How can a binder cover exposed hydrophobic side chains while accommodating the charged ones beside them? That is the problem posed by this helix-and-strand site on DsrE, an archaeal sulfur reduction protein.

Target: MKVVIVVLDPPSSDRARKIMGLLEELAGLGTEVSVYFLGDGVYWGIKGCLDRFANSRAEFFVEEGDLEARGIQREILSERVNIVSEIVERLVYEIMERAERVISV

Starting nanobody: QVQLQESGGGLVQPGGSLRLSCAASGSIDSLDFVGWYRQAPGKQRELVAAILDGGITLYADSVKGRFTISRDNAKNTVYLQMNSLKPEDTAVYYCTAKDRPTGRKYWGQGTQVTVSS

Predicted starting complex, target first:
């Protein structure tokens, strides 16, 4: 079972924080979780925001273009975050071929 | 079961516009994903745009800012508005969808878009 999560809201969003808490619970139960941070969602990639996932096998993705547009340098990114190009193509491939459930916030 | 029918393709000059339609039999509310792919001769099929169940729209970098995907639930139809067309947009455009209950994927027959070349 795989869940794909699309996050557009930044860490300042109460709704996004609640969803990220649920993701931690799902990953703890053995659910395969992949999180795609788009737009302002990329702020979740800054060091500290994903510390609660340190021992989780959840995967987190951001696109280099979204980081550049916001002036976010690689030095301040969490090591948990995978910087990818063509994130939309990767996301859609996972939705089409792998995911059982898609959640967006 | 979902069946997809594309329309709206044709010949257009560079800088022109076209609107593609993808009419679905059955409710598009049950679909995880509806999207557009395109394939030019000798090239791999590539994603153009998609709209997710929650209404989020996604675009390939090559079309971002020029193309807009939208849906009309009353007509069970997804649209791709294509503006500022370029010769490199020439391709067969396919509508595709993934059914939420079954995970089954559906493809339309395709519609040709030719930008004056």
């Amino acid at each position: 079972m795989k869940v794909v999560i699309v996050v557009l809201d930044p860490p300042s969003s109460d709704r996004a924080r609640k969803i990220m808490g649920l993701l931690e619970e799902l990953a703890g139960l053995g659910t395969e979780v992949s999180v795609y941070f788009l737009g302002d969602g990329v702020y979740w990639g800054i060091k500290g925001c994903l510390d609660r996932f340190a021992n989780s096998r959840a995967e987190f993705f951001v696109e280099e273009g979204d980081l550049e547009a916001r002036g976010i340098q690689r030095e301040i990114l969490s090591e948990r975050v995978n910087i990818v190009s063509e994130i939309v193509e990767r996301l859609v491939y996972e939705i089409m071929e792998r995911a059982e459930r898609v959640i967006s916030v | 079961q979902v069946q997809l029918q594309e329309s709206g393709g044709g010949l257009v000059q560079p800088g022109g516009s076209l609107r593609l339609s993808c009419a679905a039999s059955g409710s598009i509310d049950s679909l995880d994903f509806v999207g557009w792919y395109r394939q030019a001769p000798g090239k791999q099929r590539e994603l153009v745009a998609a709209i997710l169940d929650g209404g989020i729209t996604l675009y390939a970098d090559s079309v971002k800012g020029r193309f807009t995907i939208s849906r009309d639930n009353a007509k069970n139809t997804v649209y791709l508005q294509m503006n500022s067309l370029k010769p490199e947009d020439t391709a067969v455009y396919y509508c595709t969808a993934k059914d939420r209950p079954t995970g089954r994927k559906y493809w339309g027959q395709g519609t040709q878009v030719t930008v004056s070349s």

Every structure and outcome here is computed by a predictive model, not measured at the bench. Each mutant carries replacements in the template, the best nanobody so far. Numbering is sequential along each chain and follows no antibody scheme.

## Mutant 1

Problem. In CDR2, Leu52 packs against target Ile95, and Ile56 against target Leu8 and Ser104. Leucine 52 to alanine with isoleucine 56 to valine: keep or toss?

Solution. Toss; predicted binding worsens greatly. No reliable complex emerges. Trimming both side chains may remove too much hydrophobic surface.

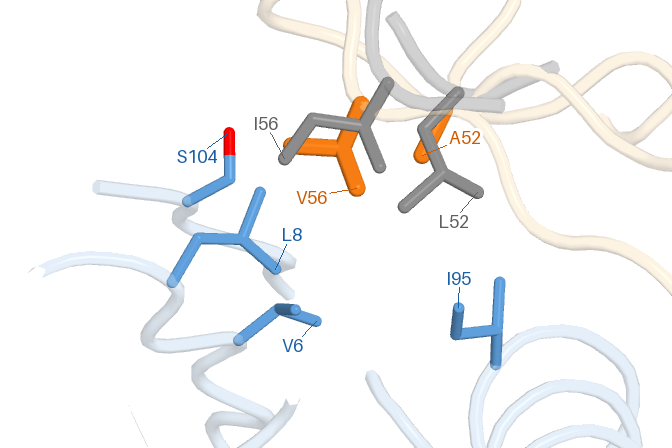
Leucine 52 to alanine and isoleucine 56 to valine (old gray, new orange), with target Leu8, Ile95 and Ser104 (blue). These views use one predicted model apiece and draw its polar contacts as dashes; the description keeps to bonds found in a majority of the models.

## Mutant 2

Problem. Asp32 in CDR1 has no steady contact. Does changing aspartate 32 to leucine make binding less or more avid?

Solution. More avid, by prediction, and this becomes the template. Leu32 meets target Val102, and binder Lys98 gains a hydrogen bond to the target's Met96 backbone. Leucine probably suits this nonpolar neighbor better than a carboxylate does.

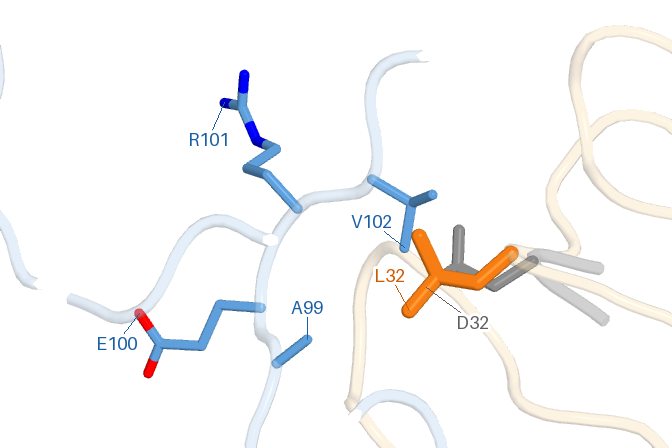
Aspartate 32 to leucine, with target Glu100, Arg101 and Val102.

## Mutant 3

Problem. Binder Leu52 contacts target Ile95, while Arg100 in CDR3 lacks a steady partner. Statement: leucine 52 to proline with arginine 100 to glutamate would impair recognition. True?

Solution. True, predicted recognition suffers. Pro52 still touches Ile95 and the new glutamate forms a salt bridge with target Arg101, but binder Leu58 loses target Val88. Proline may distort CDR2 enough to outweigh the pairing.

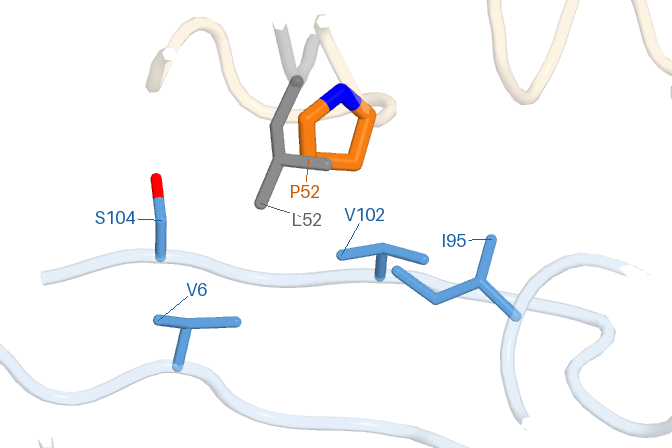
Leucine 52 to proline, with target Val6, Ile95 and Val102.

## Mutant 4

Problem. Binder Leu52 meets target Ile95; Lys105 in CDR3 rests on target Met96 and pairs with Glu97. Would leucine 52 to lysine plus lysine 105 to arginine be worth keeping?

Solution. No, predicted binding declines sharply, leaving no dependable pose. Arginine preserves the charge at 105, so the new charge at 52 is the likelier cause.

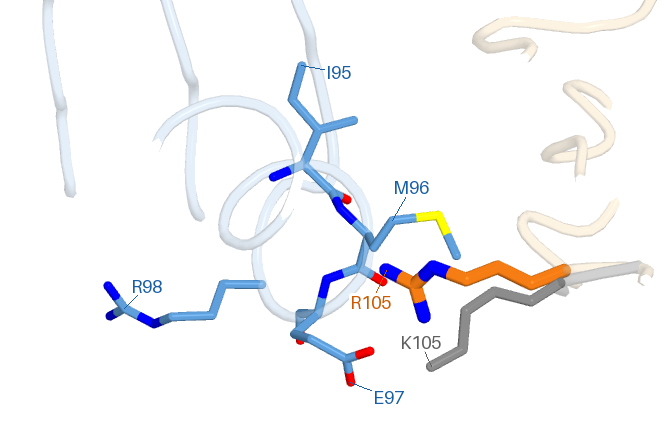
Lysine 105 to arginine, overlaid on the template's pose, with target Met96 and Glu97.

## Mutant 5

Problem. In CDR2, Leu52 contacts target Ile95 and Tyr59 grazes target Val88. Leucine 52 to asparagine with tyrosine 59 to leucine: keep or toss?

Solution. Toss; modelled binding is far weaker, and the nanobody's placement is uncertain. A polar amide may suit Ile95 poorly, though either replacement could contribute.

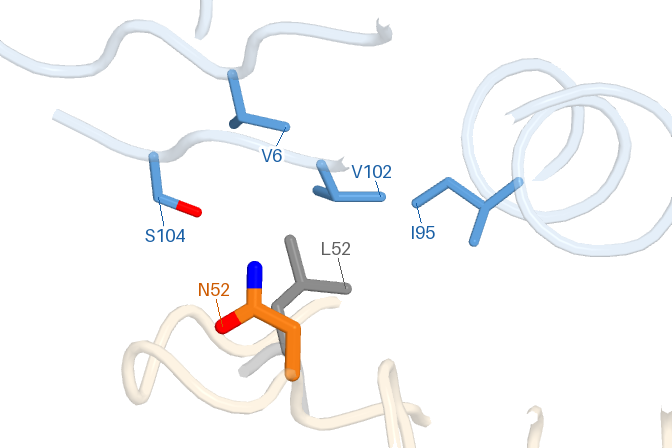
Leucine 52 to asparagine, overlaid on the template's pose, with target Val6 and Ile95.

## Mutant 6

Problem. Leu31 in CDR1 makes no steady contact; binder Ile56 lies against target Leu8 and Ser104. With leucine 31 to phenylalanine and isoleucine 56 to valine, is binding less or more avid?

Solution. More avid, as computed, and both enter the template. Val56 keeps the same partners, Phe31 finds none, and binder Leu32 gains target Glu100. The loops may settle differently, but neither replacement can be credited alone.

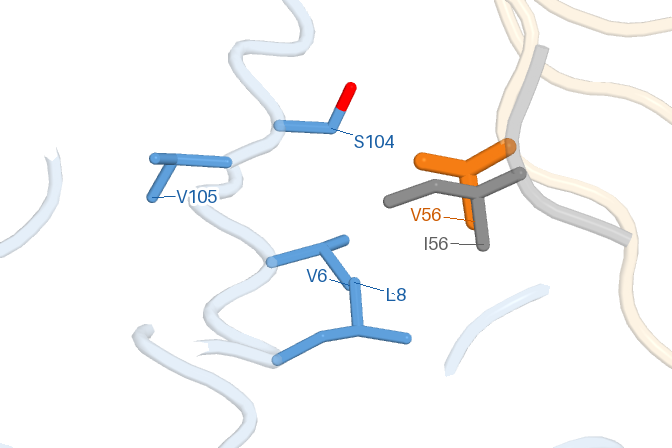
Isoleucine 56 to valine, with target Leu8 and Ser104.

## Mutant 7

Problem. Phe33 in CDR1 covers target Val92, Ile95 and Met96; binder Tyr59 brushes target Val88. Statement: phenylalanine 33 to arginine with tyrosine 59 to leucine would impair recognition. True?

Solution. True, and the predicted loss is large. Arg33 hydrogen-bonds to the target backbone at Ile95 and Ala99 and reaches Val102, while binder Leu32 loses target Glu100, Arg101 and Val102. Leu59 still brushes Val88. Arginine plausibly sacrifices helix packing and displaces its neighbor.

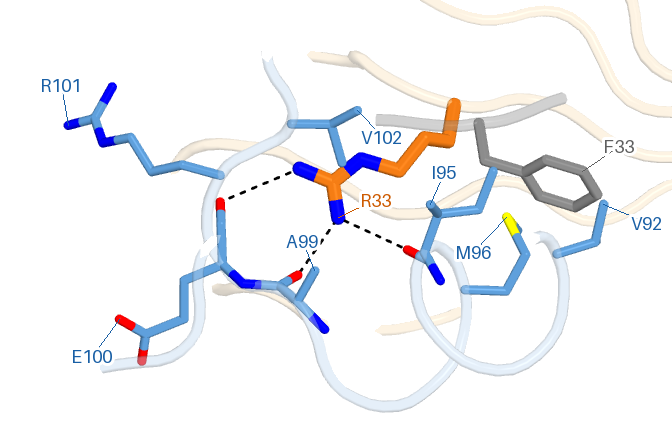
Phenylalanine 33 to arginine, with target Val92, Ile95, Met96, Ala99 and Val102.

## Mutant 8

Problem. Thr96 in CDR3 lightly touches target Met96. If threonine 96 to serine were adopted, would it be worth keeping?

Solution. No, predicted binding declines. Serine retains the light contact, but binder Leu47 loses target Glu89. Threonine's methyl group may support local packing, although the contacts do not show how.

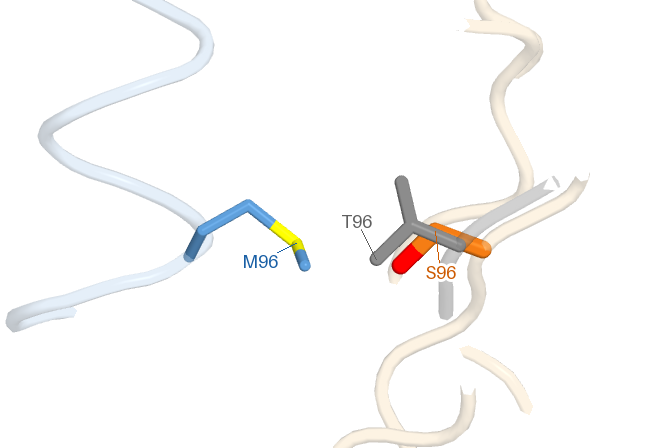
Threonine 96 to serine, with target Met96.

## Mutant 9

Problem. Binder Phe33 sits on target Val92, Ile95 and Met96. Phenylalanine 33 to isoleucine: keep or toss?

Solution. Keep; predicted binding improves, giving a new template. Ile33 holds the same partners, although binder Leu58 slips off target Val88. A compact, branched side chain may fit this helix face better than a ring.

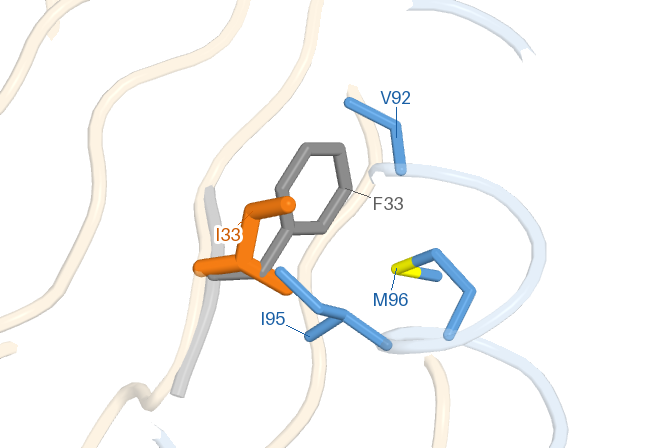
Phenylalanine 33 to isoleucine, with target Val92, Ile95 and Met96.

## Mutant 10

Problem. In CDR2, Leu58 presses on target Leu91 and Tyr59 skims target Val88. With leucine 58 to alanine and tyrosine 59 to phenylalanine, does the nanobody bind less or more avidly?

Solution. Far less avidly, by prediction. Ala58 touches Val88 instead of Leu91, and Phe59 still skims Val88. Uncovering Leu91 probably costs more than losing the hydroxyl.

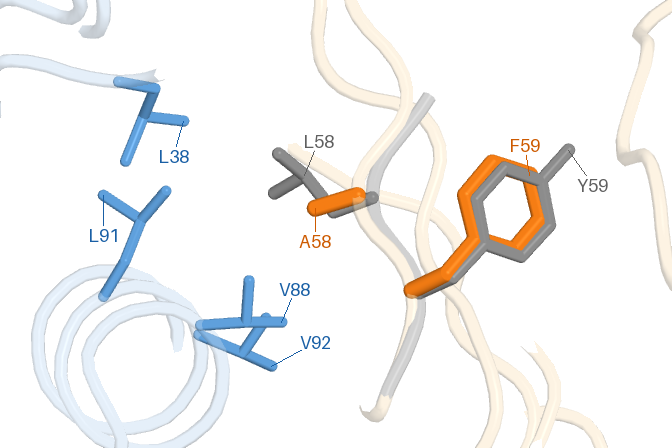
Leucine 58 to alanine and tyrosine 59 to phenylalanine, with target Val88 and Leu91.

## Mutant 11

Problem. Binder Leu52 now only grazes target Val6, Ile95 and Val102, as binder Tyr59 does target Val88. Statement: leucine 52 to arginine with tyrosine 59 to glycine would impair recognition. True?

Solution. True, computed recognition falls steeply, with no trustworthy pose. Arginine brings charge into nonpolar surroundings and glycine may loosen the backbone; either could be responsible.

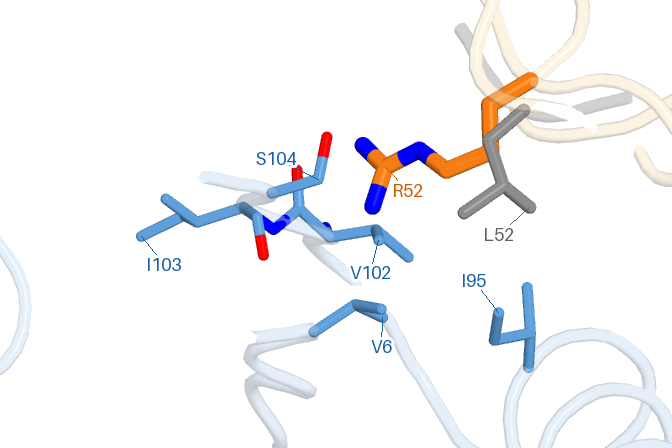
Leucine 52 to arginine, overlaid on the template's pose, with target Val6, Ile95 and Val102.

## Mutant 12

Problem. Binder Leu52 lightly contacts target Val6, Ile95 and Val102. Would leucine 52 to arginine alone be worth keeping?

Solution. No, predicted binding drops drastically, again without a reliable complex. Arginine suffices to do the damage, presumably because this hydrophobic space tolerates neither its length nor its charge.

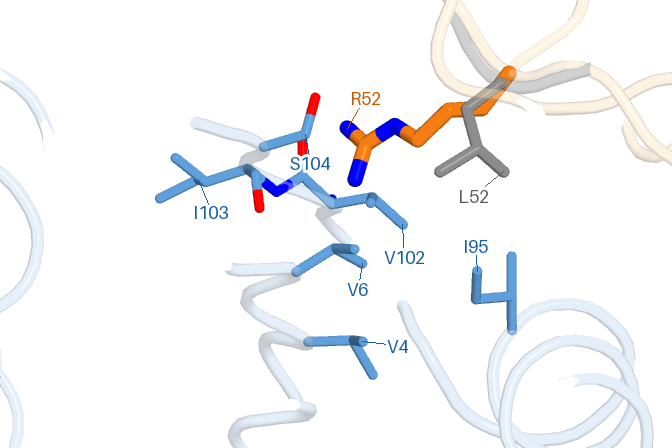
Leucine 52 to arginine, overlaid on the template's pose, with target Val4, Val6, Ile95 and Val102.

## Mutant 13

Problem. Binder Leu58 contacts target Leu91. Lys98 in CDR3 leans on target Met96 and hydrogen-bonds to the backbone of Ile95, Met96 and Ala99. Leucine 58 to proline with lysine 98 to aspartate: keep or toss?

Solution. Toss; expected binding is far worse, and no convincing pose forms. Aspartate cannot donate lysine's hydrogen bonds to the carbonyls at the helix end, and proline may also disrupt the binder's strand.

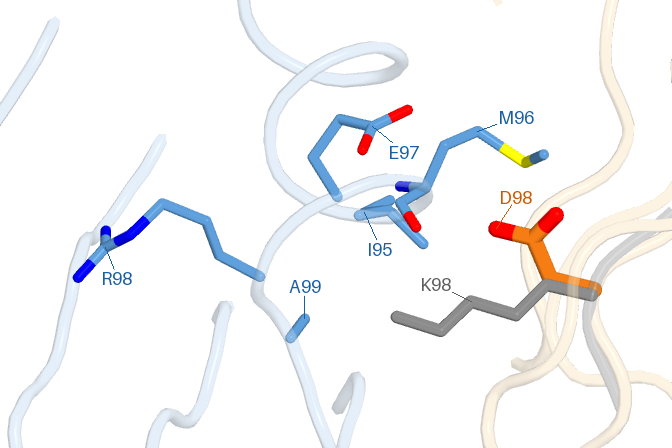
Lysine 98 to aspartate, overlaid on the template's pose, with target Ile95, Met96 and Ala99.

## Mutant 14

Problem. Binder Leu52 brushes target Val6, Ile95 and Val102; binder Tyr59 just reaches target Val88. With leucine 52 to lysine and tyrosine 59 to phenylalanine, is binding less or more avid?

Solution. Much less avid, as modelled. Lys52 packs against Val6 and hydrogen-bonds to target Ser104, while Phe59 keeps tyrosine's faint contact. That bond probably cannot repay the cost of stripping water from a charge.

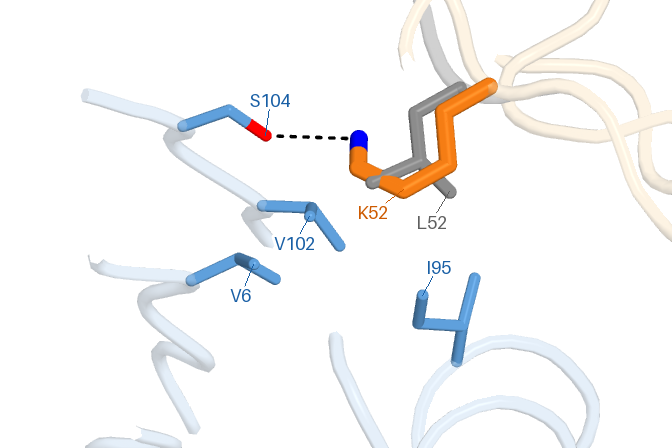
Leucine 52 to lysine, with target Val6 and Ser104.

## Mutant 15

Problem. Binder Leu52 skims target Val6, Ile95 and Val102. Statement: leucine 52 to phenylalanine would impair recognition. True?

Solution. True, predicted recognition is severely impaired, even though Phe52 packs against Val6 and Val102 and binder Ala50 gains target Val92. The contacts do not explain the loss; perhaps the rigid ring is too bulky.

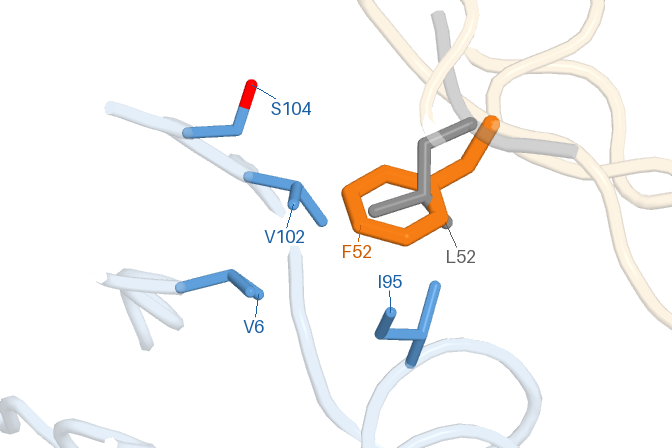
Leucine 52 to phenylalanine, with target Val6, Ile95 and Val102.

## Mutant 16

Problem. Thr102 in CDR3 has no steady target partner. Would threonine 102 to serine be worth adopting?

Solution. Not especially; predicted binding barely changes, and the template stands. Serine finds no partner either, so the lost methyl group probably matters little.

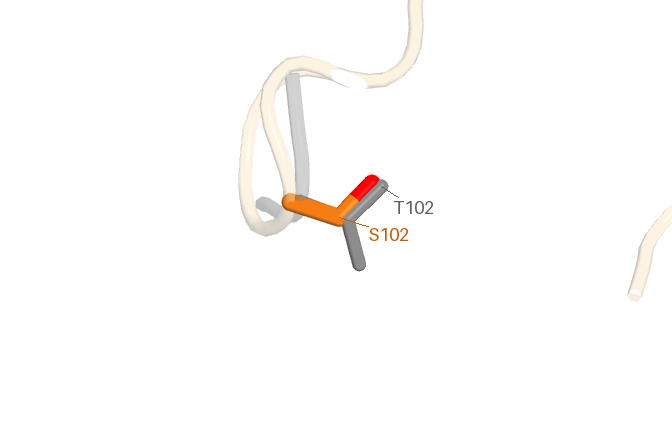
Threonine 102 to serine, with no target residue near enough to draw.

## Mutant 17

Problem. Binder Tyr59 grazes target Val88. Tyrosine 59 to asparagine: keep or toss?

Solution. Either. Predicted binding is about the same, so the template stays. Asn59 also grazes Val88, and binder Leu58 regains that residue. The ring seems dispensable, suggesting that earlier mutants involving position 59 suffer mainly from their other replacement.

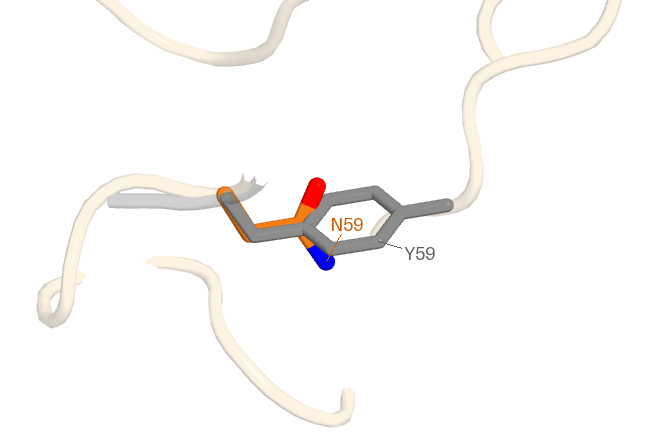
Tyrosine 59 to asparagine, with no target residue near enough to draw.

## Mutant 18

Problem. Binder Leu52 lightly touches target Val6, Ile95 and Val102. With leucine 52 to isoleucine, does the nanobody bind less or more avidly?

Solution. About equally, by prediction, and leucine remains. Ile52 rests against Val6, and probably serves because it matches leucine's size and nonpolar character.

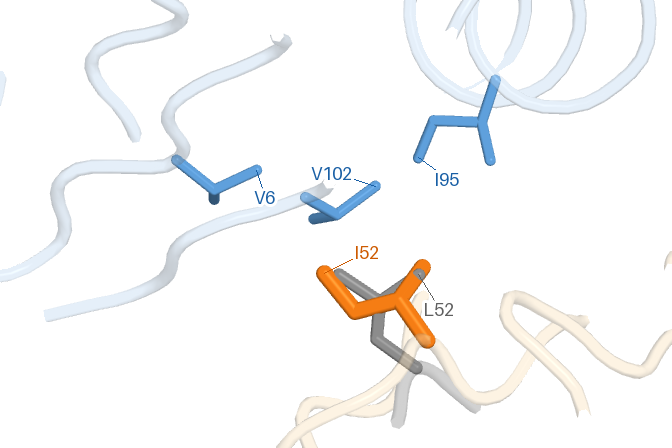
Leucine 52 to isoleucine, with target Val6, Ile95 and Val102.

## What this target wants

The best design is mutant 9, predicted to bind far better than the start. It combines leucine 31 to phenylalanine, aspartate 32 to leucine, phenylalanine 33 to isoleucine and isoleucine 56 to valine.

Final nanobody: QVQLQESGGGLVQPGGSLRLSCAASGSIDSFLIVGWYRQAPGKQRELVAAILDGGVTLYADSVKGRFTISRDNAKNTVYLQMNSLKPEDTAVYYCTAKDRPTGRKYWGQGTQVTVSS

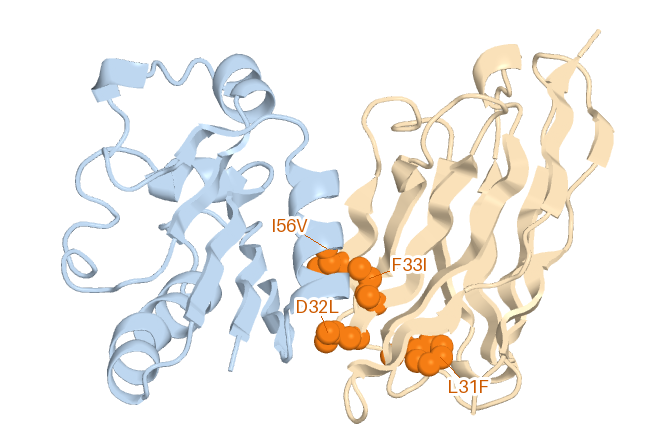
The final complex, with the target pale blue, the binder pale orange and side chains that differ from the start as orange spheres.

The predictions favor medium-sized aliphatic side chains across the interface. In CDR1, Leu32 covers target Ile95, Arg101 and Val102, and Ile33 covers target Val92, Ile95 and Met96. Framework Leu47 meets target Val88, Glu89 and Val92. In CDR2, Val56 contacts target Leu8 and Ser104, Leu58 contacts target Leu91, and position 52 suits leucine or isoleucine.

In CDR3, the favored design keeps Lys98 for the backbone at the target's helix end, Lys105 for a salt bridge with target Glu97, and Thr96 against target Met96, although neither lysine is tested alone. Binder positions 59 and 102 tolerate asparagine and serine, respectively.

The predictions argue against charge or an aromatic ring at binder position 52, light as its contacts look, and against serine at 96. Less certainly, since the evidence comes from paired replacements, they discourage alanine, asparagine or proline at 52, arginine at 33, alanine or proline at 58, and aspartate at 98.